Fitting a minibinder to glycerophosphoryl diester phosphodiesterase

A strand with free backbone groups beside a patch of hydrocarbon poses two chemical problems at once. A binder has to line up hydrogen bonds with the strand while fitting its side chains against the greasy surface next door. That is the situation at this site on glycerophosphoryl diester phosphodiesterase from Enterobacteriaceae, where a strand, a helix and the N-terminal loop lie together. All structures and effects on binding described here are computed, and none is measured.

The target sequence is: MSNWPYPHVVAHRGGGKLAPENTLAAIDVGARYGHTMIEFDAKLSKDGEIFLLHDDNLERTSNGWGVAGELPWRDLLKVDAGSWYSGEFKGEPLPLLAEVADRCRQHGMMANIEIKPTTAPGR

The starting binder, 66 residues long, is: MIYDLFIEKVTDKKTGKVYYRYYVPELGAAVTSDSNDLSEAERVLDAMNGEPADFRIVSFVEVEVQ

Co-folded model of the target and the binder:
């Protein structure tokens, strides 16, 4: 029997349909709508920084292109991960996991972090 | 600080997929991974804590979900 103590309903990728997925903005929106737990996708940059992104590639949810795990953080930090969703979120960065942790703590939110394998085609 | 760490090896009955859930209620954090690599999960949990921590495994169970 599972001892999983967390709610069955969580904000998928930080904000569901109300903000760009896997961003700090999605955490703020999720908190505003009363979510107590958010799920995120984490992976490594080429140089080992832990940041949030679901896909192997950058193209669906950002203005970047290519396999994210093959880029160093200094290049990933330049990426706009918000404009694809709407102009309201222009300039929203790919967040570091440490930044996500701080923001969840500020809102009193629990987090479920899904580790995306670094050994998929990009690692 | 020493946190209590719970681990579940989960089998999704519909797909047969096996994955691991690591959770620390005291921290309000959980990690899911296809891997049983404890060090990988602890690296994520350290980041969620904001600093390195010690984790004591207090539960390891196998479960099925649908």
């Amino acid at each position: 029997m599972s001892n999983w103590p967390y709610p069955h309903v969580v904000a998928h990728r930080g904000g569901g349909k109300l903000a760009p997925e896997n961003t700090l903005a999605a955490i703020d929106v999720g908190a505003r709508y009363g979510h107590t737990m958010i799920e995120f996708d984490a992976k490594l940059s080429k140089d080992g920084e832990i940041f949030l992104l679901h896909d192997d590639n950058l193209e669906r949810t950002s203005n970047g292109w290519g396999v994210a795990g093959e880029l160093p953080w200094r290049d990933l930090l330049k990426v706009d991960a918000g404009s694809w969703y709407s102009g309201e979120f222009k300039g929203e960065p790919l967040p570091l996991l440490a930044e996500v942790a701080d923001r969840c703590r500020q809102h009193g939110m629990m987090a479920n972090i899904e580790i995306k394998p670094t050994t998929a085609p990009g690692r | 600080m020493i946190y209590d760490l719970f681990i579940e090896k989960v089998t999704d009955k519909k797909t047969g997929k096996v994955y691991y859930r690591y959770y620390v209620p005291e921290l309000g954090a959980a990690v899911t991974s296809d891997s049983n690599d404890l060090s990988e999960a602890e690296r994520v949990l350290d980041a969620m804590n904001g600093e390195p921590a010690d984790f004591r495994i207090v539960s390891f169970v196998e479960v099925e979900v649908q």

The binder's third strand pairs with the target's strand through backbone hydrogen bonds to Ala111, Ile113 and Ile115. Its first helix rests on the target's Ile50, Leu97, Ala101, Ile113 and Ile115, and its first two strands meet the target's N-terminal loop. Each round makes one or two swaps in the parent sequence, meaning the best binder so far, and is compared with it.

Round one tries A30H, on the pairing strand. With it in place, predicted binding is weaker than for the parent sequence. Like alanine, the histidine keeps its backbone bonds and touches the target's Trp4, Tyr6 and Asn112, and it also reaches Met37. A few contacts appear elsewhere, but the binder's Glu8, Arg21 and Tyr23 each lose a hydrogen bond to the target's Ser2 or Asn3. The larger ring may be nudging that loop out of position.

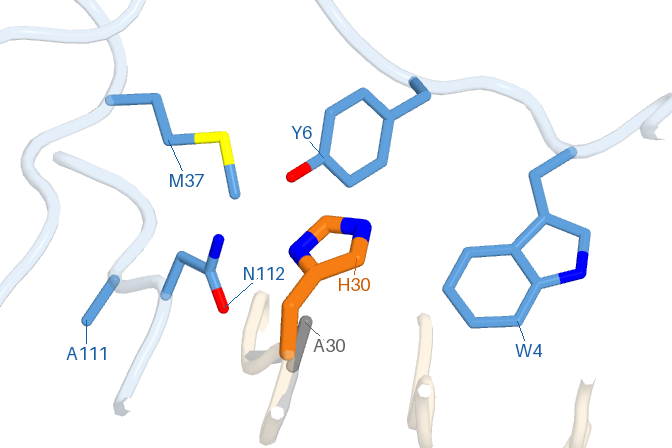
A30H beside the target's Trp4, Tyr6, Met37, Ala111 and Asn112, with the old side chain in gray, the new one in orange and target residues in blue. Each close-up shows one of several predicted models, with close polar atoms joined by dashes; the text goes by what most predictions agree on, which may be fewer bonds.

Round two makes V31Y, one position along, and the computed call is strongly unfavorable. Valine sits against the target's Ile115, whereas the tyrosine variant yields no reliable bound arrangement. There are no new contacts to interpret, though a plausible inference is that the ring is too large for this spot.

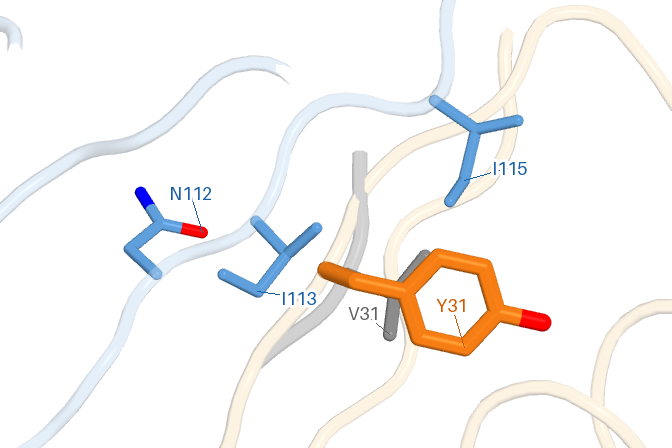
V31Y with the target's Asn112, Ile113 and Ile115.

Round three brings E40L, in the binder's helix. The predicted bottom line is improved binding. Glutamate lies against the target's Ile115, which offers nothing to satisfy its charge. Leucine keeps that contact and also reaches the target's Leu44, so the gain probably comes from matching hydrocarbon with hydrocarbon. E40L is carried forward.

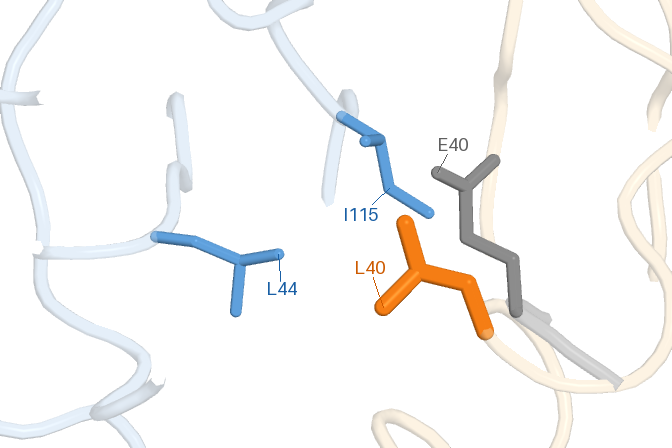
E40L with the target's Leu44 and Ile115.

Round four combines A47R and M48L in the same helix. Relative to the parent sequence, the pair makes the modelled interaction weaker. Arginine keeps alanine's contact with the target's Leu97 and adds Ile50, which the binder's Arg43 stops touching. Leucine retains methionine's contact with the target's Ile113 but trades Ala101 for Leu97. A charge among greasy residues could be the cost, as could the shorter reach at position 48; this round cannot separate them.

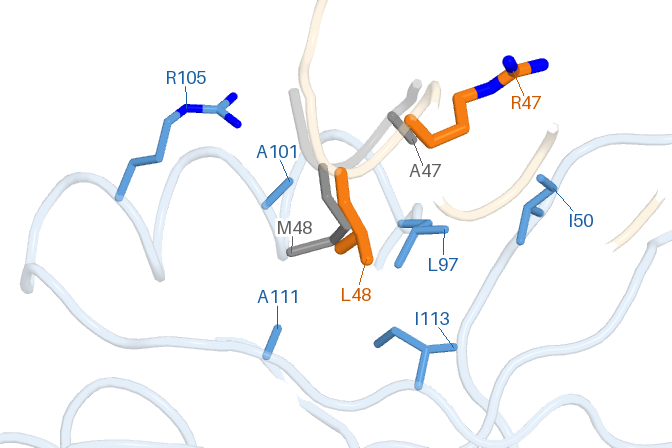
A47R and M48L with the target's Ile50, Leu97, Ala101, Arg105 and Ile113.

Round five tries M48W. With tryptophan in place, binding is predicted to be stronger than for the parent sequence. Methionine touches the target's Ala101 and Ile113. The indole keeps both and adds the target's Phe40, Val100, Cys104 and Ala111, while the backbone bond to Arg105 survives. The binder's Arg43 loses touch with Ile50, but the ring appears to more than compensate by filling a hydrophobic recess between the target's helix and strands. M48W joins the parent sequence.

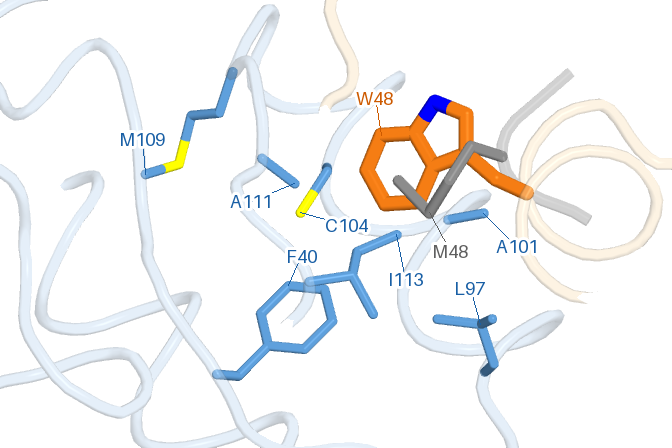
M48W among the target's Phe40, Leu97, Ala101, Cys104, Ala111 and Ile113.

Round six makes V31R, and the predicted effect is strongly unfavorable. Valine now nestles against the target's Ile113 and Ile115. Arginine makes backbone bonds to them but gives up the packing and lies against Glu114. The binder's Ala29 also loses its bond to the target's Tyr6, and Ala30 comes away from Trp4 and Tyr6. Together with the tyrosine result, this suggests that position 31 needs a compact nonpolar side chain.

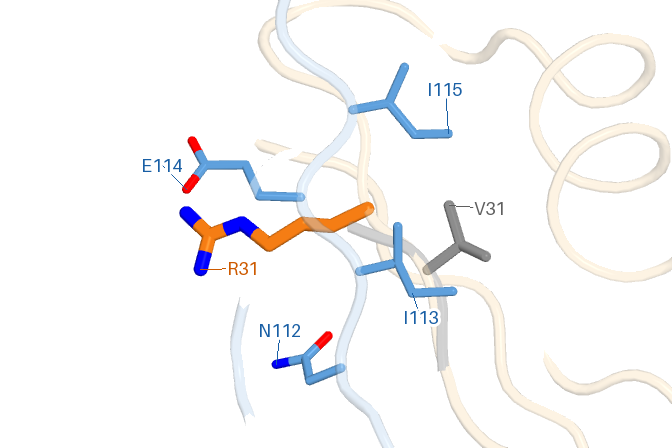
V31R with the target's Asn112, Ile113, Glu114 and Ile115.

Round seven pairs A29H, on the pairing strand, with A47I in the helix. The computed bottom line is much poorer binding. Histidine keeps the backbone bond to the target's Tyr6, and isoleucine extends alanine's contact with Leu97 to Ile50 and Ala98. Despite these and other added contacts, the binder's Gly28 loses its backbone bond to the target's Ala111. Extra bulk at either position may be prying open that end of the strand pairing.

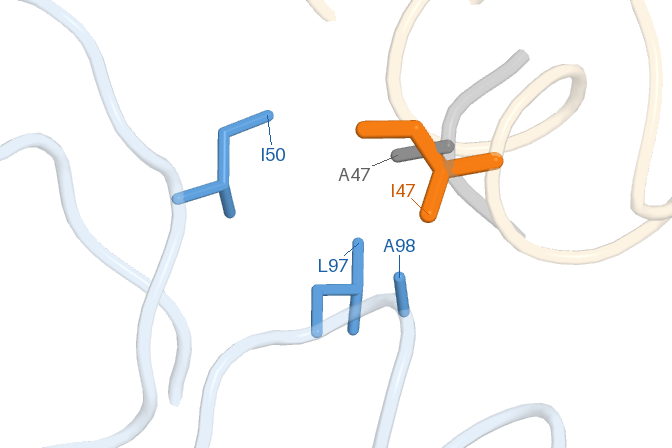
A47I with the target's Ile50, Leu97 and Ala98.

Round eight combines F6Y, in the binder's first strand, with V44D in its helix. The pair makes the predicted interaction far weaker. Phenylalanine only grazes the target's Asn3, and tyrosine makes no lasting contact. Valine touches the target's Leu97, Ile113 and Ile115, while aspartate keeps only Leu97 and picks up Ile50. The binder's Leu40 also leaves Ile115, and its Arg43 loses a bond to the backbone of the target's Gly48. Burying a carboxylate is the likelier cause, although the swaps are not tested apart.

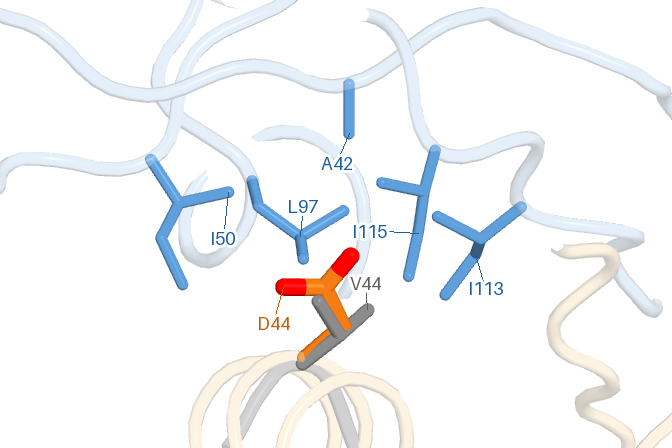
V44D with the target's Ala42, Ile50, Leu97, Ile113 and Ile115.

Round nine tries V18I, in the binder's second strand. Predicted binding is about the same as for the parent sequence, which stays as it is. Neither residue has a sustained contact with the target, so the extra carbon presumably has nothing to act on.

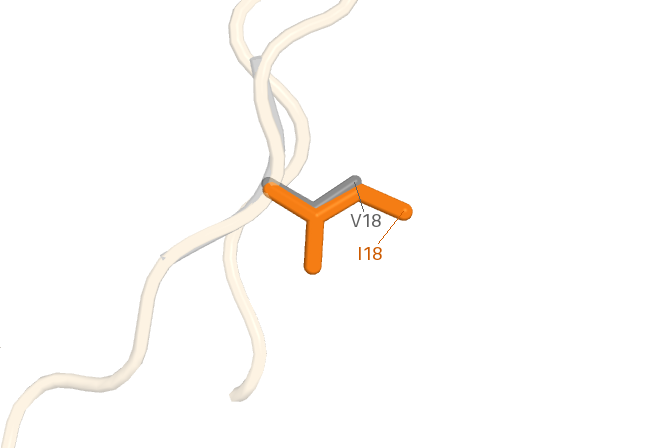
V18I, with no target residue near enough to draw.

Round ten makes S33H and A41V, and the computed call is neutral. At the end of the pairing strand, histidine touches the target's Ile115 just as serine does. In the helix, valine only brushes that same residue, as alanine does. These positions seem to have some spare room, but the pair is not kept.

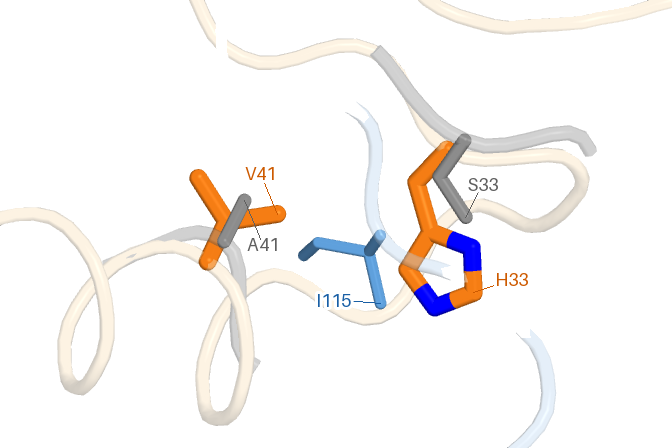
S33H and A41V around the target's Ile115.

Round eleven brings S39A, in the binder's helix. The prediction is that binding is unaffected. Alanine generally suits a helix better than serine, but neither engages the target here, and serine stays.

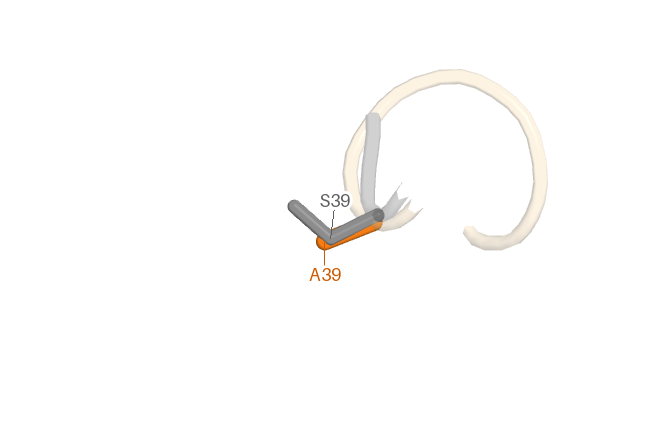
S39A, with no target residue close enough to show.

Round twelve tries Y22W, in the second strand, which makes the modelled interaction neither stronger nor weaker. Neither ring makes lasting contact with the target. The binder's Val44 loses touch with the target's Leu97 at no evident cost, and the swap is left behind.

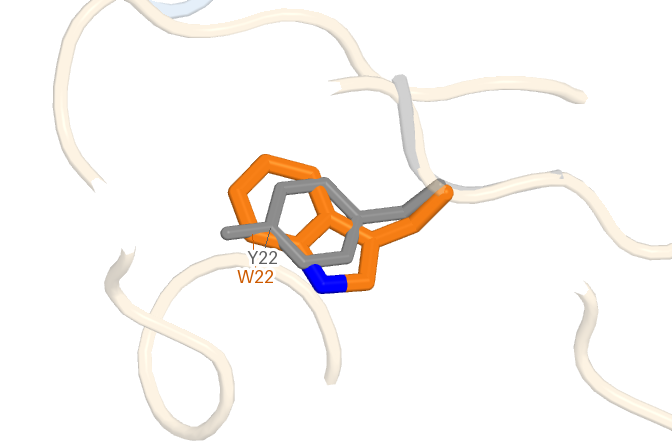
Y22W, with no target residue within drawing range.

Round thirteen makes L40M. With methionine in place, expected binding is about the same as for the parent sequence. Leucine touches the target's Ile115 in the current parent; methionine touches Ile115 and Leu44, and the binder's Trp48 gains Leu97. Nonpolar character seems to matter more than exact shape at this helix position. Leucine stays.

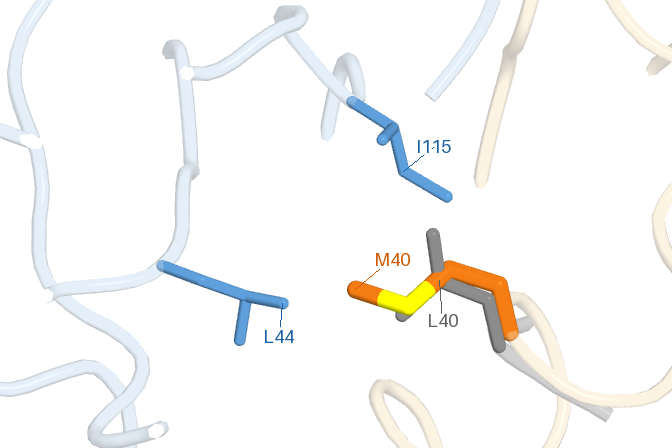
L40M with the target's Leu44 and Ile115.

Round fourteen tests T32N, on the pairing strand, and the predicted effect is neutral. Asparagine preserves threonine's backbone bonds to the target's Ile113 and Ile115 and adds a hydrogen bond to Asn112. That bond may simply replace one to water, for little net gain. Threonine is retained.

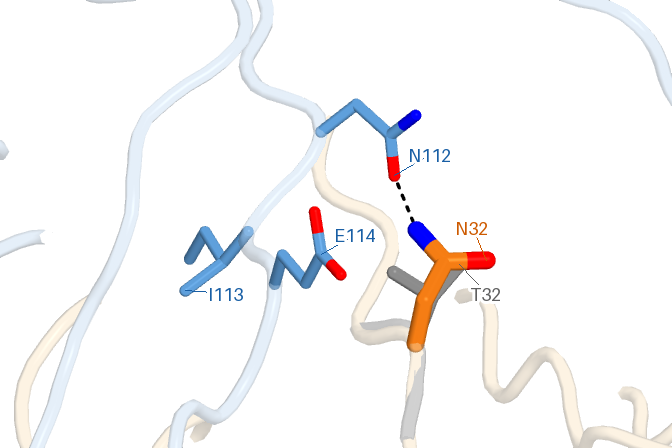
T32N with the target's Asn112, Ile113 and Glu114.

Round fifteen pairs A41E and V44I in the helix. The computed bottom line is much poorer binding. Glutamate presses against the target's Ile115, which alanine only skims. Isoleucine keeps all of valine's partners and adds the target's Ile50. Other packing is gained too, while the binder's Tyr23 loses its bond to the backbone of the target's Trp4. The contacts do not readily explain so large a drop. Charge against Ile115 could be responsible, and so could crowding at position 44.

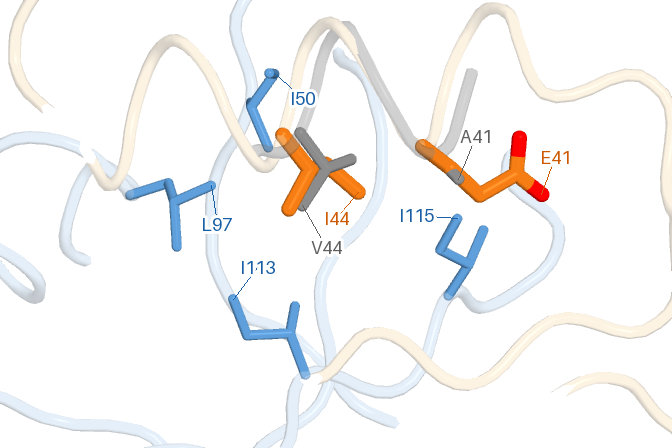
A41E and V44I with the target's Ile50, Leu97, Ile113 and Ile115.

Round sixteen combines Y23L, in the second strand, with F60E in the fifth. Relative to the parent sequence, the pair makes the predicted interaction stronger. Tyrosine lies along the target's Asn3 through Tyr6 and bonds to the backbone of Asn3 and Trp4. Leucine gives up those bonds and touches only Trp4 and Tyr6. However, the binder's Val24 gains a backbone bond to the target's Tyr6 and Pro25 meets Pro5, while Trp48 loses Val100. The smaller side chain may let the loop settle closer. Position 60 has no steady target contact in either form, but an indirect contribution cannot be excluded. Both swaps are kept.

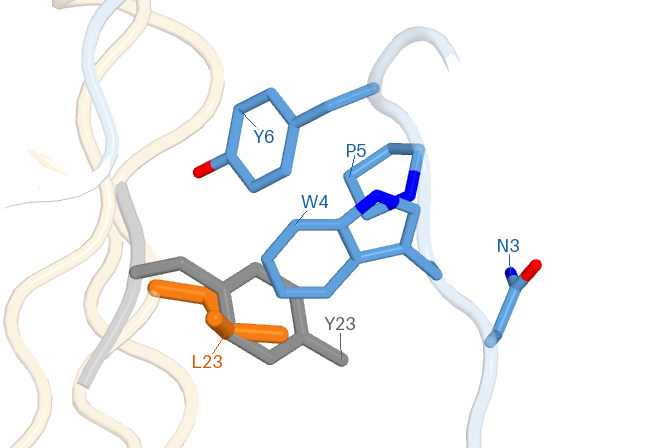
Y23L with the target's Asn3, Trp4, Pro5 and Tyr6.

The best design overall therefore carries Y23L, E40L, M48W and F60E. It is predicted to bind far better than the starting binder, and its interface is modelled with confidence.

Its sequence is: MIYDLFIEKVTDKKTGKVYYRYLVPELGAAVTSDSNDLSLAERVLDAWNGEPADFRIVSEVEVEVQ

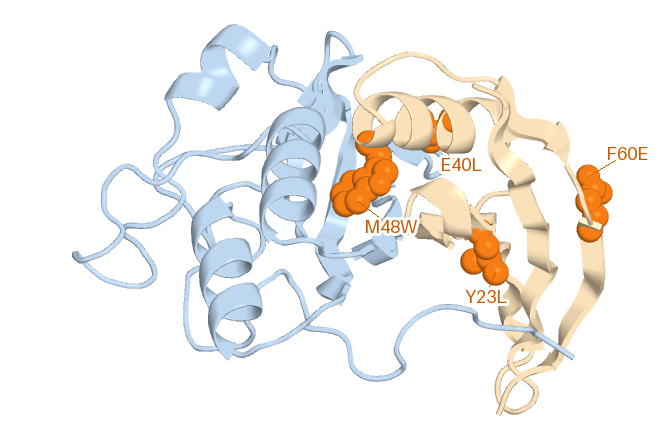
The final complex, with the target in pale blue, the binder in pale orange and the side chains changed from the start as orange spheres.

The predictions favor a binder that preserves the backbone pairing of its Gly28, Ala30 and Thr32 with the target's Ala111, Ile113 and Ile115. Along that strand, they prefer small alanine to histidine at position 30 and compact valine to tyrosine or arginine at 31. In the helix, they favor leucine or methionine at 40, against the target's Ile115, and a large aromatic at 48, reaching toward the target's Phe40, Ala101 and Cys104. Valine at 44 and alanine at 29 and 47 remain the safer choices, though their replacements are seen only in pairs.

At the target's N-terminal loop, the favored design holds Ser2 with the binder's Glu8 and Arg21 and sets Leu23 against Trp4 and Tyr6, a choice tested only alongside Glu60. The predictions argue against placing charge on the hydrophobic patch and against adding bulk that disturbs the strand pairing or the loop, even when that bulk brings extra contacts.